The target was a Bet v I/Major latex protein domain-containing protein from Paniceae.

Target sequence, possibly a single domain: MKGSKSHEVEADGVPASELWDDIYAGLGFVQLFHKLLPQVLRKVDVVRGDGGVGTVLQVTLVPPGNPAGPEMTYQEEFVKIDHENRVKETLAIEGDVLKLGFTTYVTRLEIIEKGPSSSAIRSALEYEFDDGHPEIEDAASTAPLDAAAEKIAQYLKEQKDTQAST

Starting nanobody (VHH), numbered sequentially along the chain: EVQLVESGGGVVQPGRSLRLSCAASGFTFSVASFHWVRQAPGKGLEWIGNIDFRRDTNYNPSLKSLVTISRDDSTNTLYLQMNSLRAEDTAIYYCARQDPGGIIGFFDYWGKGTLVTVSS

Predicted starting complex, target first:
Amino acid sequence: MKGSKSHEVEADGVPASELWDDIYAGLGFVQLFHKLLPQVLRKVDVVRGDGGVGTVLQVTLVPPGNPAGPEMTYQEEFVKIDHENRVKETLAIEGDVLKLGFTTYVTRLEIIEKGPSSSAIRSALEYEFDDGHPEIEDAASTAPLDAAAEKIAQYLKEQKDTQAST
Amino acid sequence: EVQLVESGGGVVQPGRSLRLSCAASGFTFSVASFHWVRQAPGKGLEWIGNIDFRRDTNYNPSLKSLVTISRDDSTNTLYLQMNSLRAEDTAIYYCARQDPGGIIGFFDYWGKGTLVTVSS
Repeated sequence: MKGSKSHEVEADGVPASELWDDIYAGLGFVQLFHKLLPQVLRKVDVVRGDGGVGTVLQVTLVPPGNPAGPEMTYQEEFVKIDHENRVKETLAIEGDVLKLGFTTYVTRLEIIEKGPSSSAIRSALEYEFDDGHPEIEDAASTAPLDAAAEKIAQYLKEQKDTQAST
Repeated sequence: EVQLVESGGGVVQPGRSLRLSCAASGFTFSVASFHWVRQAPGKGLEWIGNIDFRRDTNYNPSLKSLVTISRDDSTNTLYLQMNSLRAEDTAIYYCARQDPGGIIGFFDYWGKGTLVTVSS
């Protein structure tokens, strides 16, 4: 079976070009995640690539309260980066979603310009799984992507407010 | 609405055993992975262990001989069995749901916790 889910997060006070160029188009979000998610994100490794299509990341997470404990890993490959439409797609190549039974699992991020200083971040999941197990689809959620988008948008807005207060 | 509700806490004597429960609702339990975490008074969070959707478990090495995590998918309930309780096991105990996407967040929902007090 094929399915999709999507959600938009408003990024008022943040131009679309800053979200795309500085954070989402390449590896900018990697450097930022260590700052925004220090309790759960142990590291993000660039397995190969330079931030363009074909880049493979390995994300290593630890449970809160156990920085030396068991690690959980997930790998994704950048399969589309469309600078004109500000769209990025990443394919899960290792992780719990594949072990659960998804045969494809693609994350699509789109930065939408709403005005000169206003934008939205649209997160979508596009996936395929065995139709003998329809309950698998319930494991697909944009909620973590939406939470990250909110933190990133708030961080960039606060950075602009700090710079403006000189 | 996603809910995780811990229960089974209370006052126990050292050396005794206690089983905590976590009742889940508002989502498909069988495709989810869960963790137990605790926080002692005045301390940071301490991870206890997990059980994934395949029933595979991992434990904090310092607690591995004292705890067992299990799940009952027919009743949507997660369990933490604790043995040989010590005063240092006094804490608020939380269950948490793991995000299976693993992209950014580790846990997306937490319970309110249940207090366990180990005192002689």

All structures and outcomes here were computational predictions, assessed at the interface rather than measured.

The first candidate, F106Y in CDR3, was predicted to be neutral, so the starting design remained the current lead. Tyrosine kept the ring's contacts with target Leu61, Val62, Pro63 and Met72, lost Val40, and hydrogen-bonded to the Pro70 backbone. Gains and losses here and elsewhere may have cancelled out.

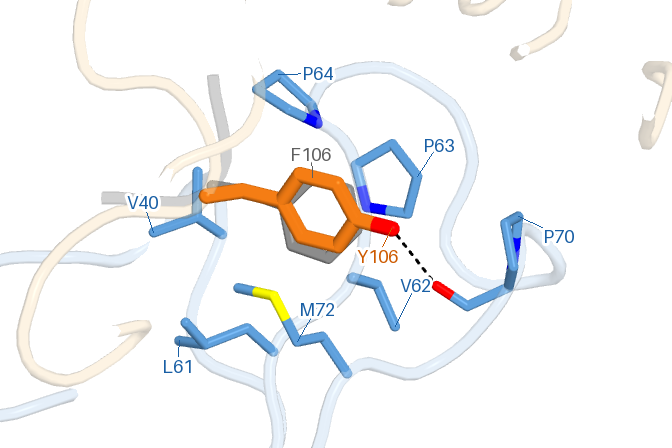
F106Y, with the old side chain in gray, the new in orange, and target residues including Val40, Pro70 and Met72 in blue. In every panel, a dashed line is a polar contact in that particular model; a bond that most other predictions lack is treated as absent in the text.

F53H in CDR2 was predicted to be deleterious. Binder Phe53 had rested against target Asp96, Lys99 and Leu100, a patch that may suit a smaller, more polar ring less well. The variant could not be placed reliably, so its contacts were unknown.

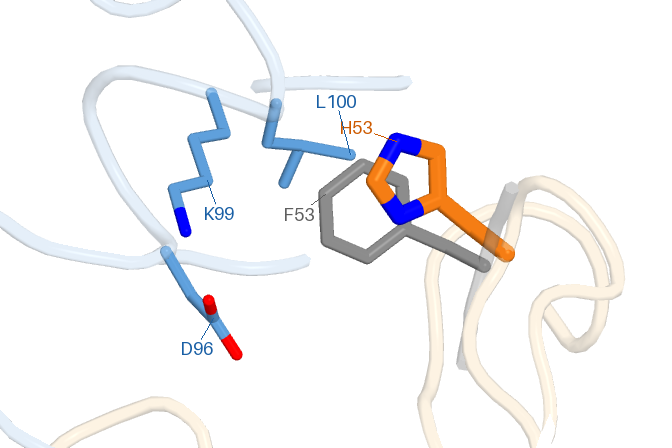
F53H laid onto the earlier design's pose, beside target Asp96, Lys99 and Leu100.

With F53Q, predicted affinity decreased. This model also lacked a trustworthy pose, but a flexible amide was plausibly a poor substitute for a phenyl ring against target Leu100 and the hydrocarbon stretch of Lys99.

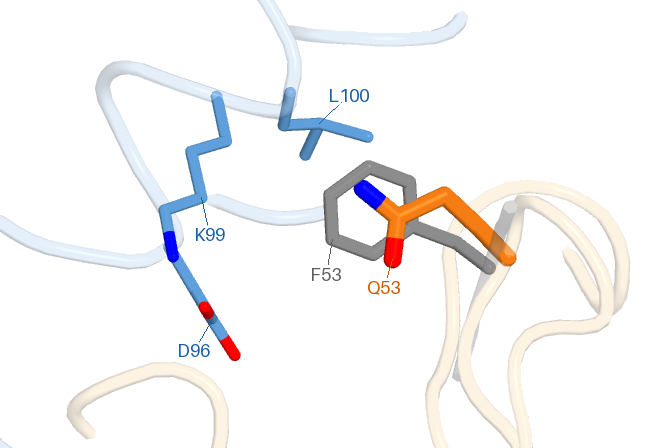
F53Q superimposed on the earlier design's pose, with target Asp96, Lys99 and Leu100.

The CDR1 substitution V31Y was inferior by the score. Valine had fitted against target Leu100, Glu135 and Ala139. Tyrosine may have been too bulky there, although no dependable pose was available to show it.

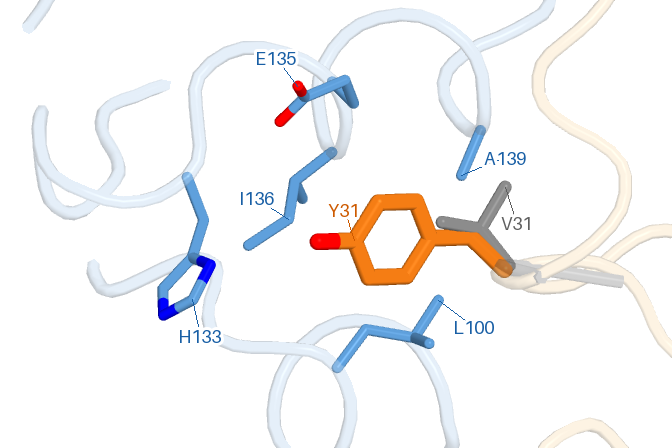
V31Y near target Leu100, Glu135, Ile136 and Ala139.

I104L in CDR3 improved the modelled interface and became the current lead. Isoleucine had touched target Phe33, Leu37 and Ala148, whereas leucine kept only Leu37 and Ala148. Moving the branch point away from the backbone may have eased the fit, but the contacts alone did not explain the gain.

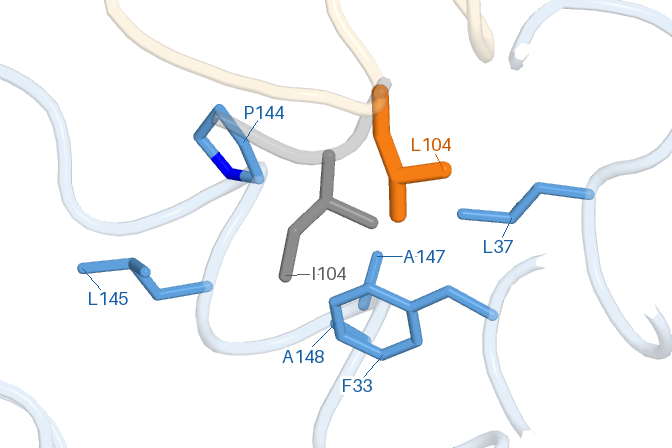
I104L among target Phe33, Leu37 and Ala148.

F107L, also in CDR3, was predicted to be harmless but was not adopted. In the current lead, binder Phe107 had no consistent partner on the target. Leucine reached target Pro64, a loop contact that apparently added little by itself.

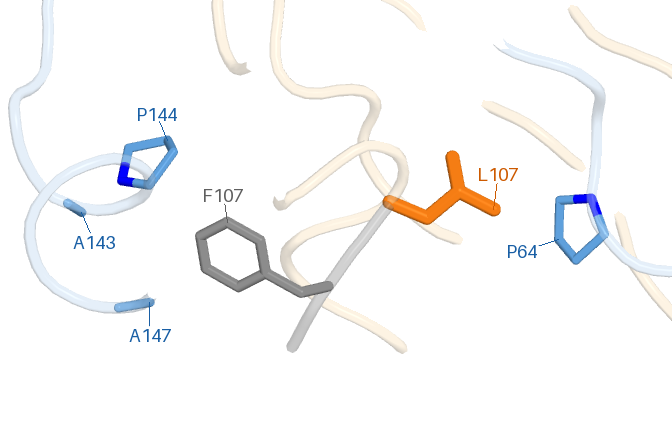
F107L with target Pro64, Ala143, Pro144 and Ala147.

Pairing D99N with F107L in CDR3 was predicted to be beneficial, and both substitutions were carried forward. Binder Asn99 lay against target Pro144 as the aspartate had, while binder Leu107 and Phe106 picked up target Pro64 and Leu61, respectively. Since F107L alone had been neutral, the gain probably came from D99N or from the combination. A neutral amide may be easier than a carboxylate to bury beside proline.

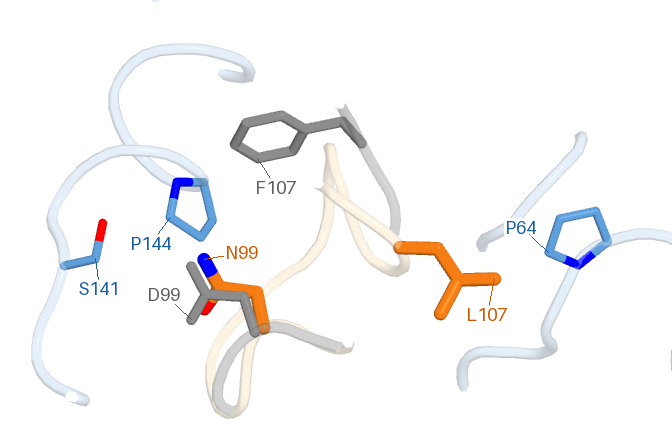
D99N and F107L near target Pro64, Ser141 and Pro144, with the old binder laid onto the new pose.

Predicted affinity was essentially unchanged by I103M in CDR3, and isoleucine stayed. It had nestled among target Phe33, Leu37, Val59 and Tyr74, a largely hydrophobic cluster. Methionine retained only Tyr74, though a new contact between binder Phe106 and target Val40 may have compensated.

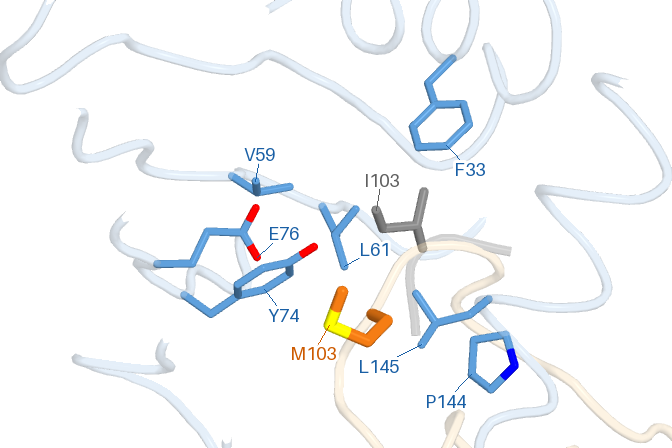
I103M among target Phe33, Val59, Leu61 and Tyr74.

A32F in CDR1 was predicted to be helpful and joined the current lead. Alanine had made no lasting contact, whereas the phenyl ring reached Asp138 and Ala139 on a target helix, probably covering surface that a methyl group could not. Binder Thr28 also gained a backbone hydrogen bond to target Asp138.

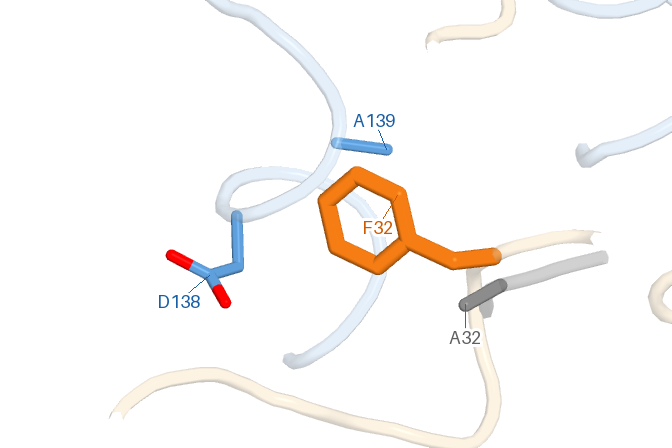
A32F beside target Asp138 and Ala139.

The CDR2 candidate R54Y was level with the current lead by the score and was set aside. Arginine had only grazed target Lys99. Tyrosine removed a like charge and hydrogen-bonded to that lysine's backbone, but the loss of binder Thr28's backbone bond to target Asp138 may have offset this.

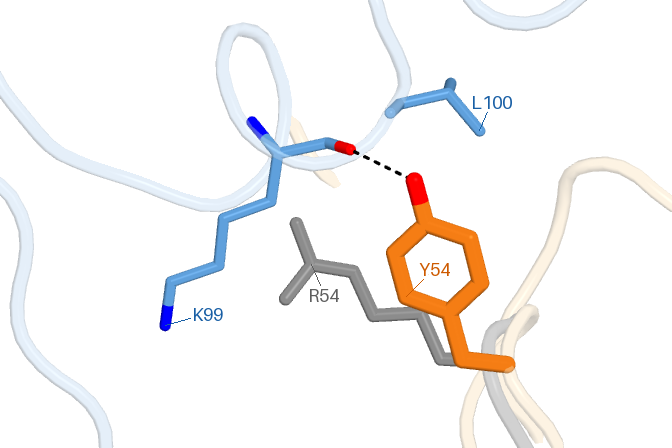
R54Y beside target Lys99 and Leu100.

With V31F in CDR1, the modelled interface deteriorated sharply. The ring kept target Glu135 and reached Ile136 but gave up valine's contacts with Leu100 and Ala139, and binder His35 lost target Pro63. Together with V31Y, this suggested a site too tight for an aromatic side chain.

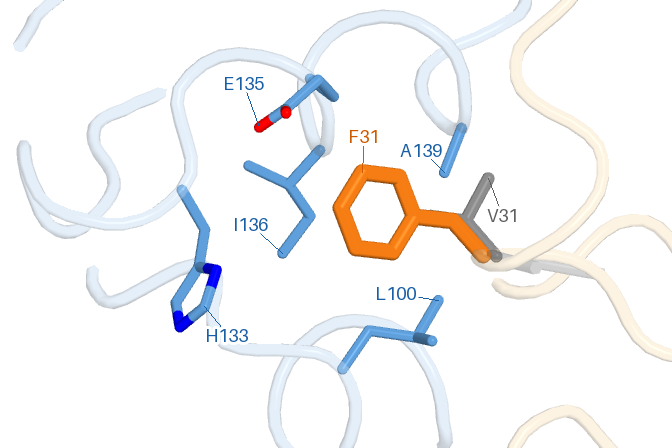
V31F near target Leu100, Glu135, Ile136 and Ala139.

N50H in CDR2 was predicted to be neutral and was not retained. Asparagine had no stable contact with the target, and histidine merely brushed target Met72, presumably too lightly to matter.

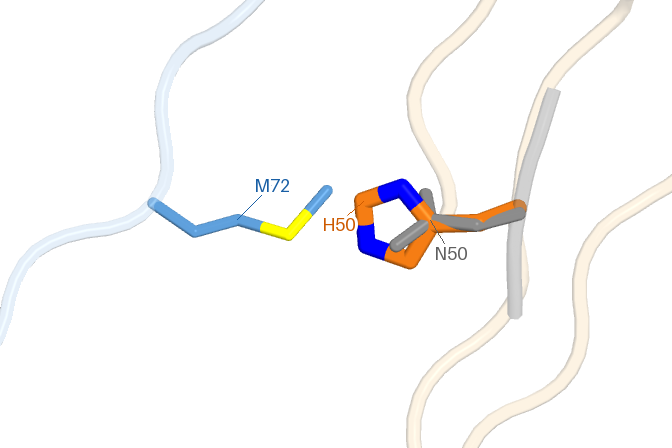
N50H next to target Met72.

Predicted affinity decreased greatly with F53K in CDR2. Lysine held on to target Leu100 but not Asp96 or Lys99, and binder Val31 came away from target Leu100 and Ala139. Losing the ring and placing a positive charge near target Lys99 probably outweighed the contacts gained in CDR3.

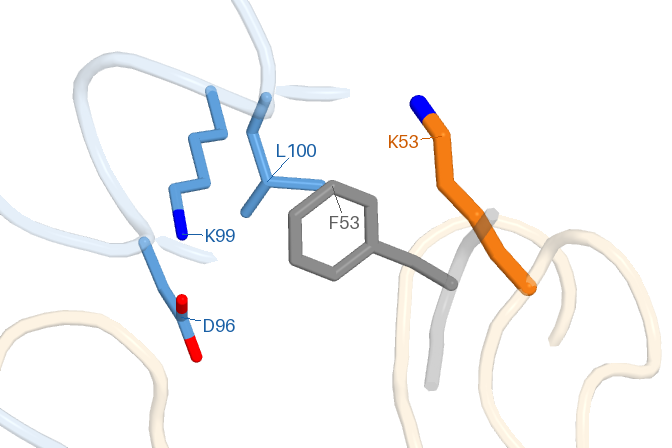
F53K with target Asp96, Lys99 and Leu100.

N99G in CDR3 was predicted to be harmful. Glycine lost asparagine's contact with target Pro144. Binder His35 and Pro100 also parted from target Pro63 and Val97, respectively, although binder Ile103 gained target Leu41. Removing the side chain may have both reduced packing and loosened the loop.

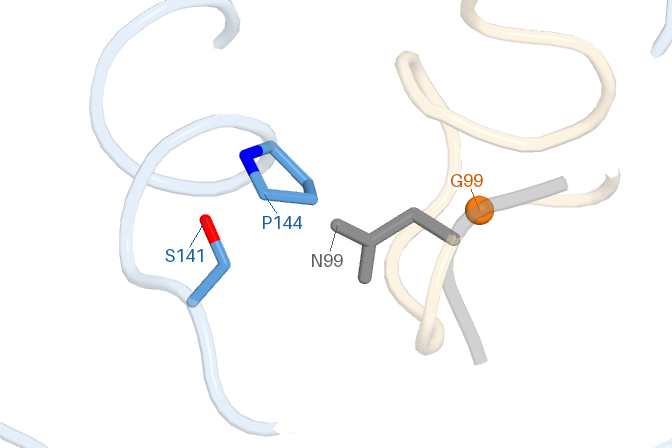
N99G beside target Ser141 and Pro144.

L104D in CDR3 left the modelled interface about as good as before, and leucine was kept. Both side chains touched target Leu37, Ala147, Ala148 and Lys151, and aspartate added a salt bridge to that lysine. The charge pair may have just repaid the cost of putting a carboxylate against nonpolar residues.

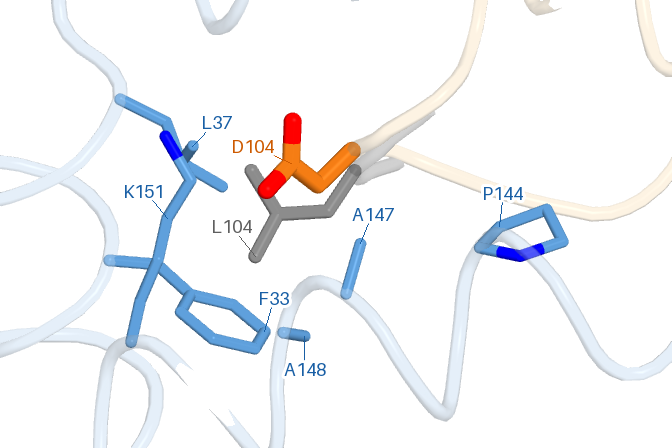
L104D among target Leu37, Ala147, Ala148 and Lys151.

By the score, F53R in CDR2 was inferior to the current lead. Like lysine, arginine kept only target Leu100 and formed no salt bridge with Asp96. Binder Val31 and His35 lost contacts while others appeared around CDR3. Again, the patch seemed to prefer a nonpolar ring.

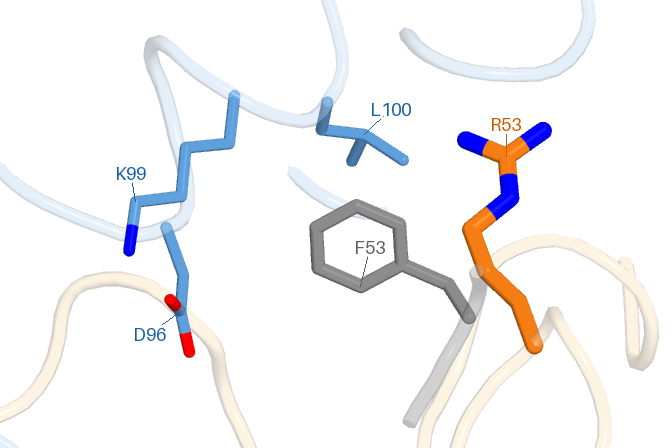
F53R with target Asp96, Lys99 and Leu100.

F106V in CDR3 was predicted to be neutral, leaving the current lead in place. Phenylalanine had lain against target Leu61, Pro63 and Met72, while valine made no persistent contact. The contacts did not explain why this loss was tolerated.

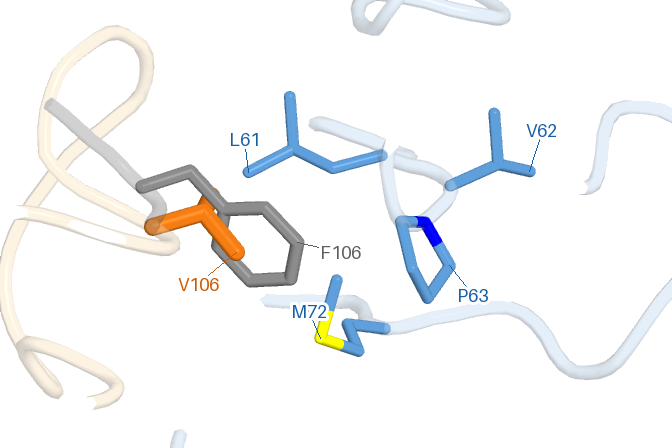
F106V near target Leu61, Val62, Pro63 and Met72.

The best design overall carried A32F, D99N, I104L and F107L. It was far superior to the start by the score, and its interface was predicted with moderate confidence.

Final sequence: EVQLVESGGGVVQPGRSLRLSCAASGFTFSVFSFHWVRQAPGKGLEWIGNIDFRRDTNYNPSLKSLVTISRDDSTNTLYLQMNSLRAEDTAIYYCARQNPGGILGFLDYWGKGTLVTVSS

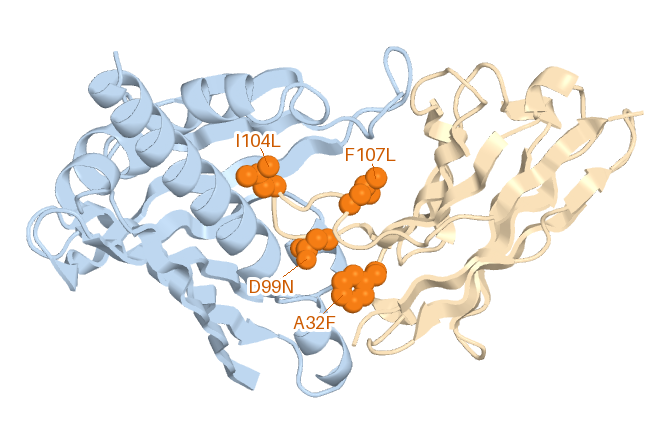
The whole final complex, with the target in pale blue, the binder in pale orange, and side chains that differ from the start as orange spheres.

Overall, the predictions favored nonpolar packing supported by hydrogen bonds. The clearest preferences were binder Phe53 against target Asp96, Lys99 and Leu100, and a compact binder Val31 beside a larger Phe32 on the target helix bearing Ala139. In CDR3, they favored neutral Asn99 against target Pro144, together with binder Leu107 at target Pro64. At binder position 104, facing target Leu37 and Ala148, leucine was preferred to isoleucine, and aspartate did about as well as leucine.

Binder Trp47 on the target's Pro63 to Pro70 loop also formed part of the interface, as did hydrogen bonds from binder Thr28 and Gln98 to target Asp138 and Asp96, but these positions were never varied. Binder positions 50, 54, 103 and 106 tolerated the substitutions tried, and an added hydrogen bond or salt bridge did not guarantee a gain. The changes to avoid in the binder, by these predictions, were polar or positively charged residues at 53, aromatic bulk at 31 and glycine at 99.